# Fitting a minibinder to glutathione S-transferase Mu 1

A site that mixes oily methionines and aromatic rings with charged side chains poses a double problem: a binder must cover the greasy surface without leaving polar groups buried and unpaired. Human glutathione S-transferase Mu 1 set that problem for a 69-residue helical minibinder.

Target sequence: PMILGYWDIRGLAHAIRLLLEYTDSSYEEKKYTMGDAPDYDRSQWLNEKFKLGLDFPNLPYLIDGAHKITQSNAILCYIARKHNLCGETEEEKIRVDILENQTMDNHMQLGMICYNPEFEKLKPKYLEELPEKLKLYSEFLGKRPWFAGNKITFVDFLVYDVLDLHRIFEPKCLDAFPNLKDFISRFEGLEKISAYMKSSRFLPRPVFSKMAVWGNK

Starting binder: MKKRSFEEVVESLGNPSAVAAFLFFLLEFNENLLESVARALVGSEDEEDAEEFVKRFQRYMQEKREEEQ

Predicted starting complex, target first:
């Protein structure tokens, strides 16, 4: 079975876990635990970091026999290629490429304020700007059932994650965007996803590490 | 480059909270970049110096946050 290595949080692993479950992949997890404040000890990971044969040691990683992969988006692409979830037409591939990068930007934008000690002072402006960010996703989706087109691809897992993170952050944020709410319901209604979300393996929280001001629980 | 003391680095920061947000965020999102940024802040190519700075900065910012709560 494949081995997914990451912290014992949602973070960058959520979309990967969702995709592994959706594709019915056989995998095990190596979950590393960060120590508590004030030291936030990382020795569980650092003691192994350079011993796993990773070309560019980092978290998350995926080990699948001889294939040892880092970078969360590379891991997603690897799994997706094995299951034809990367888009087929040029238009679909372009949309996949755009969203692969855009969702990381939006995930990082949320993370930047959530790790900031001044989170409470920054939150109002983030919330003020959030509808415009979501409007772009709503317009990009349009009338399509999935973000690349008529067929689900791995970027739907990334967009689902980003939208769900923002629902946790601000529960009413999707109220103005019916097609995004429909997308969330469609994604959560997928048989393998629904089953995973009910299982003991499902790890929707903590969203971020112990060092974050928001999302650490 | 010349190695800077912890105090010299912190005193040079116009917005320590923003720097903290960036560094702590990088622990989750790109640990390798964190090390590069920390080395640049300290002015040392020694990974141990970078790691020590991050640990000390984490403690420093946590203490400031608690004092303001």
């Amino acid at each position: 079975p494949m081995i997914l290595g990451y912290w014992d949080i949602r973070g960058l692993a959520h979309a990967i876990r969702l995709l592994l479950e959706y594709t019915d992949s056989s995998y095990e997890e190596k979950k590393y635990t960060m120590g508590d404040a004030p030291d936030y000890d990382r020795s569980q990971w650092l003691n192994e970091k350079f011993k796993l044969g990773l070309d560019f040691p980092n978290l998350p990683y995926l080990i699948d026999g001889a294939h040892k992969i880092t970078q969360s988006n590379a891991i997603l692409c690897y799994i997706a290629r094995k299951h034809n979830l990367c888009g087929e037409t040029e238009e679909e591939k372009i949309r996949v490429d755009i969203l692969e990068n855009q969702t990381m930007d939006n995930h990082m934008q949320l993370g930047m304020i959530c790790y900031n000690p001044e989170f409470e002072k920054l939150k109002p402006k983030y919330l003020e700007e959030l509808p415009e960010k979501l409007k772009l996703y709503s317009e990009f989706l349009g009338k399509r059932p999935w973000f690349a087109g008529n067929k689900i691809t791995f970027v739907d897992f990334l967009v689902y994650d980003v939208l769900d993170l923002h629902r946790i952050f601000e529960p009413k944020c999707l109220d103005a965007f019916p097609n995004l709410k429909d997308f969330i319901s469609r994604f959560e209604g997928l048989e393998k996803i629904s089953a995973y979300m009910k299982s003991s393996r499902f790890l929707p929280r903590p969203v971020f590490s112990k060092m974050a001001v928001w999302g650490n629980k | 480059m010349k190695k800077r003391s912890f105090e010299e680095v912190v005193e040079s920061l116009g917005n320590p909270s923003a720097v903290a947000a960036f560094l702590f965020f990088l622990l989750e999102f790109n640990e390798n970049l964190l090390e590069s940024v920390a080395r640049a802040l300290v002015g040392s190519e020694d990974e141990e110096d970078a790691e020590e700075f991050v640990k000390r900065f984490q403690r420093y910012m946590q203490e400031k946050r608690e004092e303001e709560q």

Each round mutated the incumbent, the best binder so far. All structures and outcomes were computed rather than measured, and real binding may differ.

## Round 1: S17Y/R65F

With the starting design as the baseline, S17Y/R65F left predicted affinity about level. Binder S17 had rested against target E118, and binder R65 against target V213. Neither new ring could be placed reliably, so the contacts offered no explanation. Both mutations were dropped.

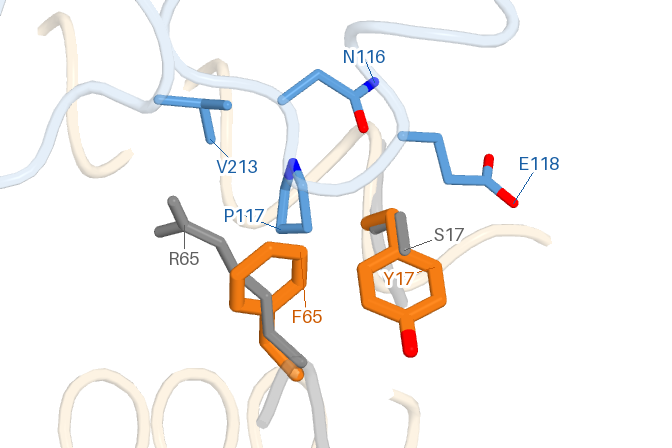
S17Y/R65F near target P117, E118 and V213, with old side chains gray, new ones orange and target residues blue. Dashes in these pictures mark polar contacts in a single prediction; the text goes by what most predictions agree on, which may be fewer bonds.

## Round 2: S17N/F25A

Per the model, S17N/F25A probably enhanced recognition of the target. Binder N17 reached target P117 as well as E118. Alanine at 25 gave up target M108 and M112 but kept Y115, which binder F24 now also touched. Binder E28 lost its hydrogen bond to target Y6. Both mutations carried forward, their separate contributions unknown.

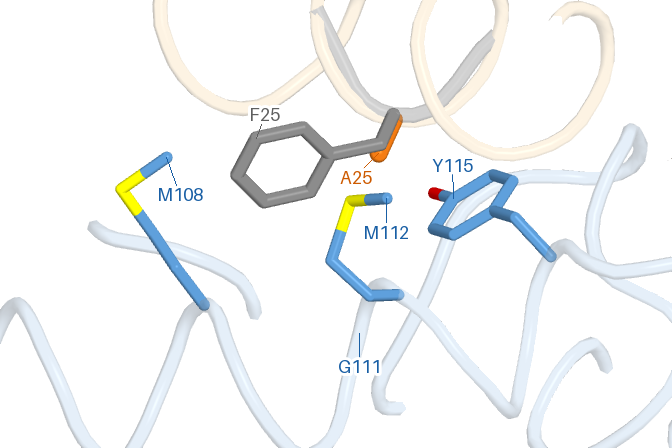
F25A beside target M108, G111, M112 and Y115.

## Round 3: A25L/N30D

The A25L/N30D variant was a stronger predicted binder than the incumbent. Leucine extended beyond target Y115 to M108, G111 and M112, while binder loop residue D30 turned a glancing contact with target N58 into a hydrogen bond. Either the nonpolar packing or the polar pairing could have helped, and both were kept.

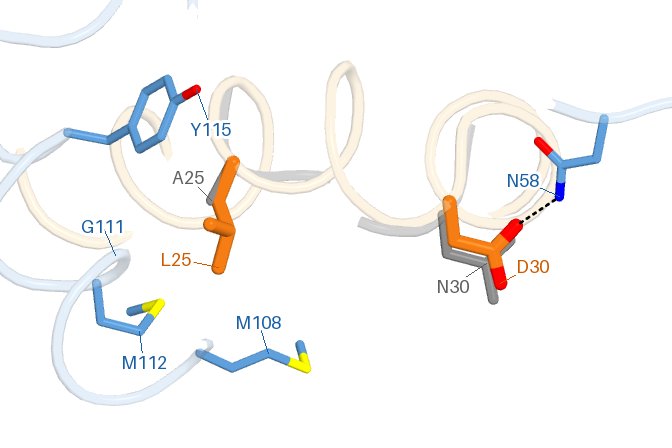
A25L/N30D with target N58, M108, G111, M112 and Y115.

## Round 4: L27A/E28D

The prediction for L27A/E28D read affinity-neutral. Alanine surrendered leucine's packing against target R42 and M211, though its backbone hydrogen-bonded to target W7. Binder D28 kept the hydrogen bond to target Y115 and added others to S209 and, through its own backbone, Y6. Gains and losses may have cancelled, and the incumbent stayed.

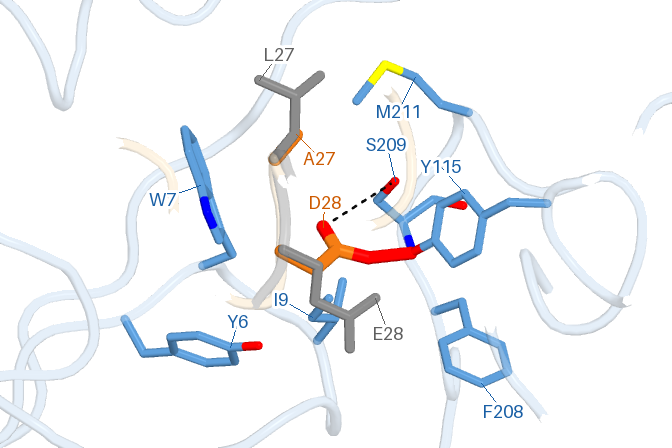
L27A/E28D among target Y6, W7, Y115, S209 and M211.

## Round 5: E28D/E31D/E47A

Relative to the incumbent, E28D/E31D/E47A raised predicted affinity. Binder D28 again gained hydrogen bonds to target Y6 and S209. Binder D31 preserved the salt bridges to target R42 and K49 and the hydrogen bond to W45, while its backbone engaged target N58. Binder position 47 had no stable contact before or after. Shorter acids may have let the backbone settle closer, though no mutation was isolated. All three were adopted.

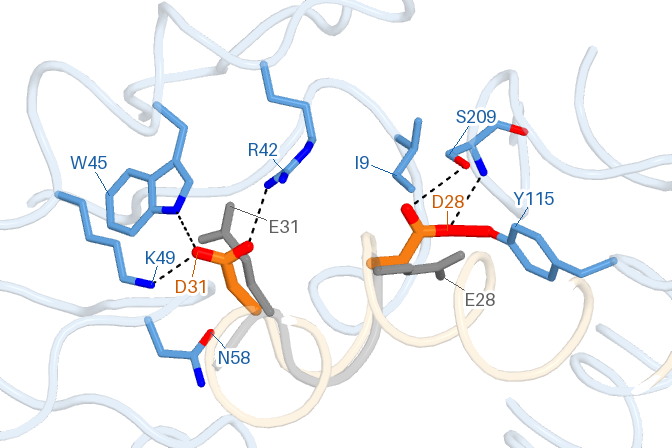
E28D/E31D with target R42, W45, K49, N58, Y115 and S209.

## Round 6: F22R/F29T

According to the model, F22R/F29T probably left recognition intact. Arginine lay against target M112, as phenylalanine had. Binder F29 had spanned target L12, M104, H107, M108 and F208, whereas threonine reached only L12 and M108. The pair was not kept.

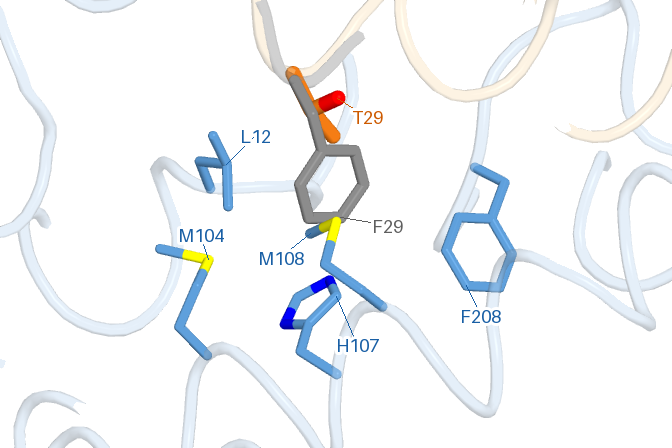
F29T facing target L12, M104, H107, M108 and F208.

## Round 7: N32Y/Q58Y

The N32Y/Q58Y variant was much like the incumbent in predicted binding. Binder position 32 traded hydrogen bonds with target K49 and P57 for a backbone bond to target N58. Binder Y58 covered target Y40 and M211, as glutamine had. The larger rings brought no net benefit and were set aside.

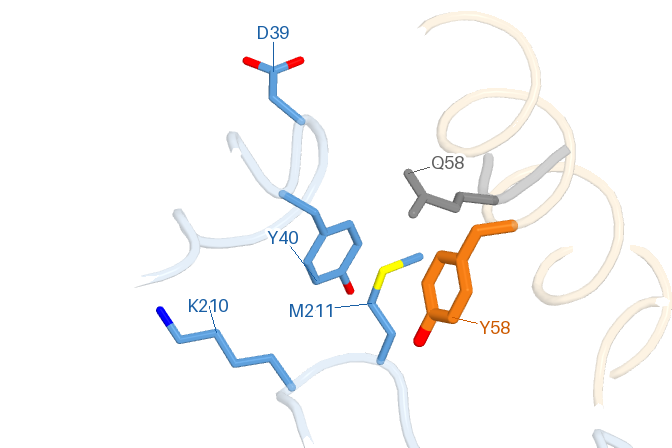
Q58Y beside target D39, Y40, K210 and M211.

## Round 8: F29T

On its own, F29T was predicted to be affinity-neutral. Threonine again retained target L12 and M108 while losing M104, H107 and F208. The ring's broad contact therefore seemed to contribute less than its size suggested. The incumbent kept F29.

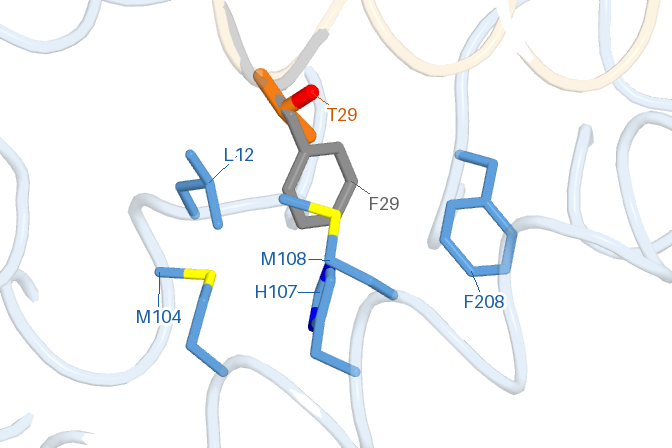
F29T alone, near target L12, M104, H107, M108 and F208.

## Round 9: N32I/R65L

Against the incumbent, N32I/R65L held predicted affinity at baseline. Isoleucine's side chain could not replace asparagine's hydrogen bonds to target K49 and P57, and only grazed the surface. Binder position 65 remained marginal near target P117. Those hydrogen bonds appeared dispensable here, but neither mutation advanced.

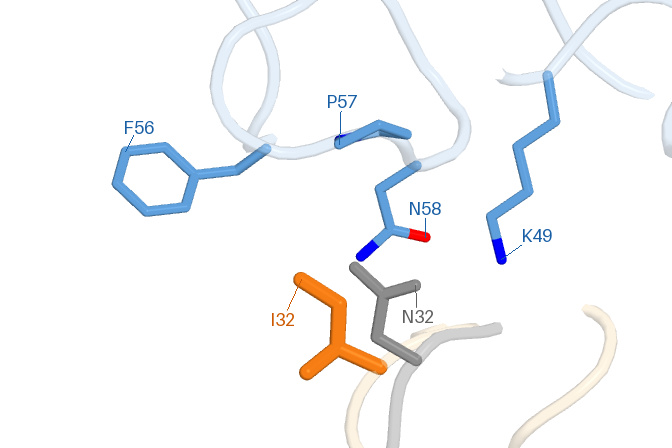
N32I near target K49, F56, P57 and N58.

## Round 10: L27A/F29S

The model suggested that L27A/F29S probably preserved recognition. Alanine kept target R42 and M211 but lost M34, and its backbone hydrogen bond switched from target W7 to R42. Serine merely brushed the patch that binder F29 had covered. Neither large side chain seemed essential, although the incumbent retained both.

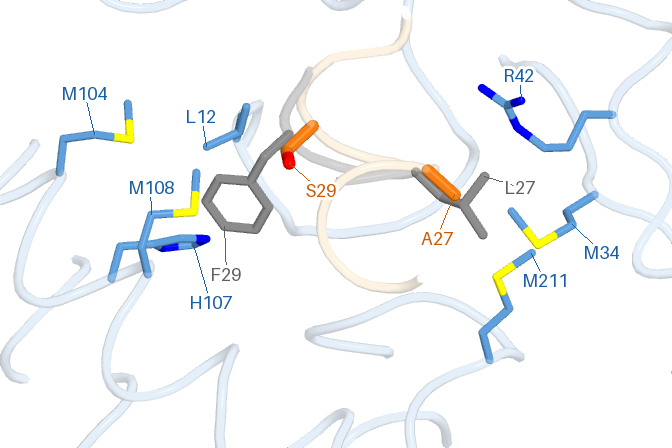
L27A/F29S among target L12, M34, R42, M108 and M211.

## Round 11: R59K/Q62L/R65F

The R59K/Q62L/R65F variant was expected to bind about as well as the incumbent. Lysine conserved the positive charge and salt bridge to target D39, and both it and binder L62 gained packing against target P38. Binder F65 only skimmed target P117. None carried forward.

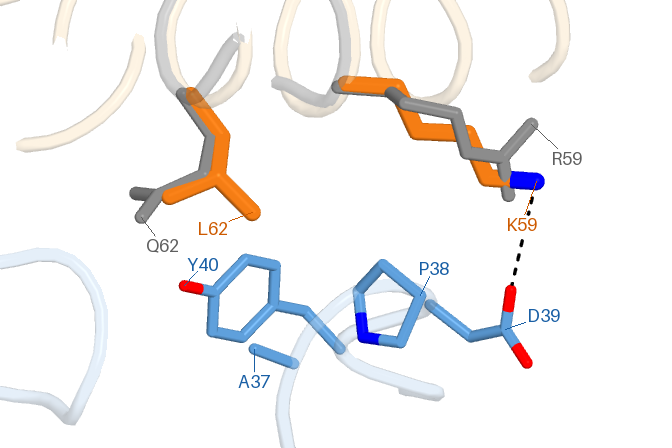
R59K/Q62L alongside target A37, P38, D39 and Y40.

## Round 12: N17Y

The computed verdict on N17Y was affinity-reducing. Tyrosine touched target P117 and E118 just as asparagine had, so the contacts did not explain the decline. A bulky ring may have suited this target loop less well than a small polar group. Binder N17 stayed.

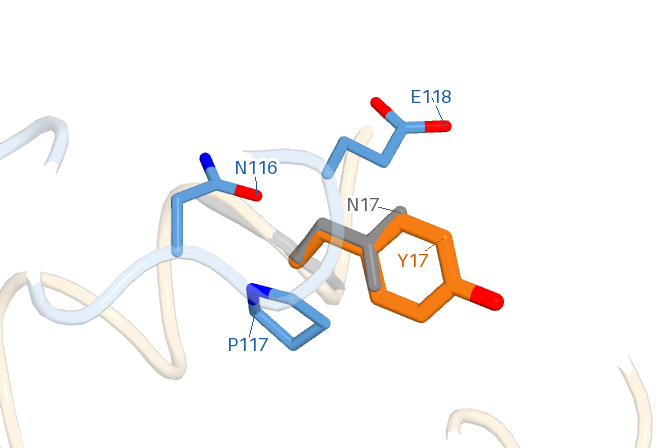
N17Y next to target N116, P117 and E118.

## Round 13: Q58A

With the incumbent as the baseline, Q58A slightly raised predicted affinity. Alanine kept target Y40 but lost M211, and binder L25 slipped away from target G111. These losses did not account for the gain, though alanine's preference for helices may have helped. Q58A was kept.

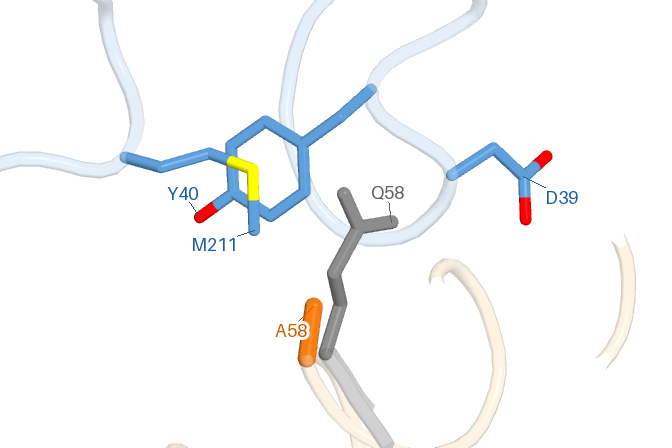
Q58A near target D39, Y40 and M211.

## Round 14: L25K/N32V/R65A

Per the model, L25K/N32V/R65A probably impaired recognition severely. Lysine lost leucine's contact with target M108 and brought a charge beside target G111, M112 and Y115. Valine forfeited the hydrogen bonds to target K49 and P57, and alanine lost target P117. Since binder positions 32 and 65 had tolerated other replacements, charge in a greasy patch was the likeliest cause, though it was not tested alone. All three were discarded.

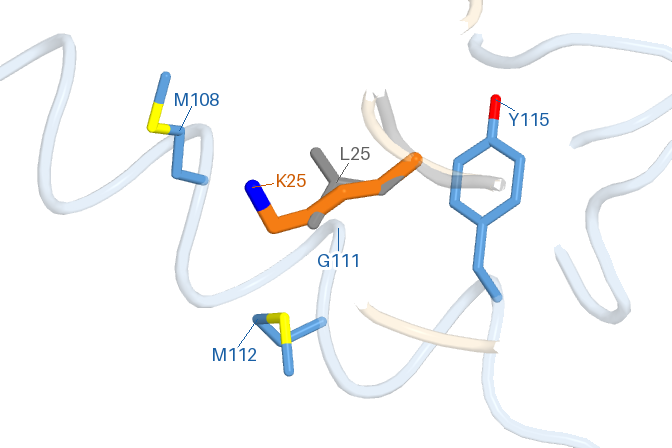
L25K facing target M108, G111, M112 and Y115.

## Round 15: D31Y/N32Y

The D31Y/N32Y variant was a weaker predicted binder than the incumbent. Tyrosine at 31 lost the salt bridges to target R42 and K49 and the hydrogen bonds to W45 and N58. Binder Y32 still bonded to target P57, but not K49. N32Y had been tolerated in round 7, pointing to the missing acid as the probable cause. The incumbent stood.

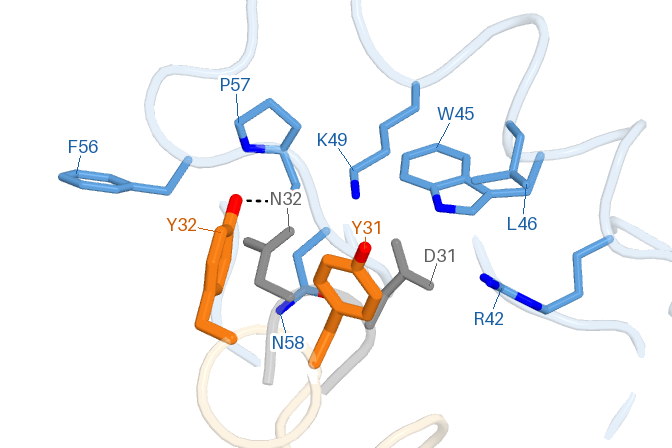
D31Y/N32Y among target R42, W45, K49, P57 and N58.

## Round 16: L25V

The prediction for L25V read affinity-enhancing. Valine kept target M108 and Y115 and exchanged M112 for G111. Elsewhere, binder D28 lost its packing against target I9 and its hydrogen bond to the target S209 backbone. This single mutation suggested that a compact nonpolar group fitted the patch better than a longer one, and it was adopted.

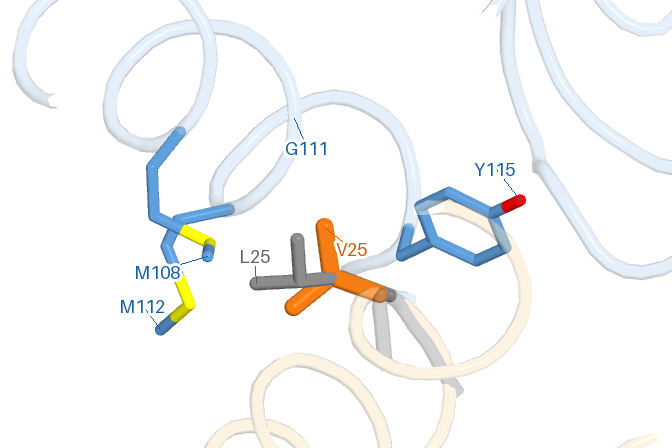
L25V against target M108, G111, M112 and Y115.

## The result: S17N/F25V/E28D/N30D/E31D/E47A/Q58A

The round 16 design was the best overall, with a confidently modelled interface and far better predicted binding than the start.

Final binder: MKKRSFEEVVESLGNPNAVAAFLFVLLDFDDNLLESVARALVGSEDAEDAEEFVKRFARYMQEKREEEQ

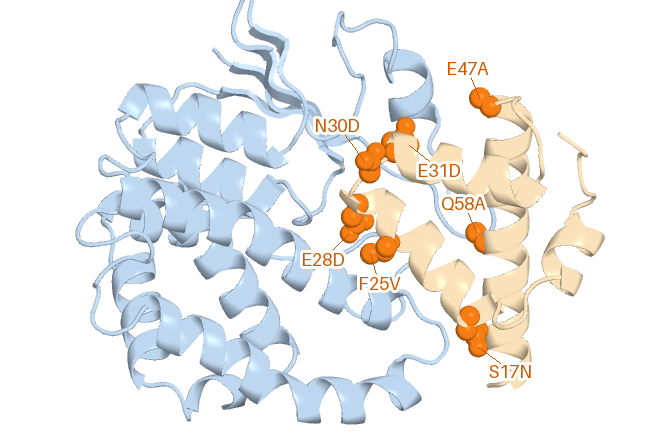
The final complex, with the target pale blue, the binder pale orange and side chains that differ from the start as orange spheres.

## What this target wanted

The predictions favored a compact nonpolar side chain at binder position 25, against target M108, G111 and Y115, where valine beat leucine. They also favored a run of short acids, although each arrived with other mutations: binder D28 bonding to target Y115, binder D30 to target N58, and binder D31 to target R42, W45 and K49. On the binder's flanks, asparagine was preferred to tyrosine at 17, and alanine slightly to glutamine at 58.

Binder positions 22, 27, 29, 32 and 65 tolerated the replacements in several variants, even when contacts disappeared. The choices to avoid were tyrosine at 17 and, judging from combined mutations, lysine at 25 and loss of the acid at 31.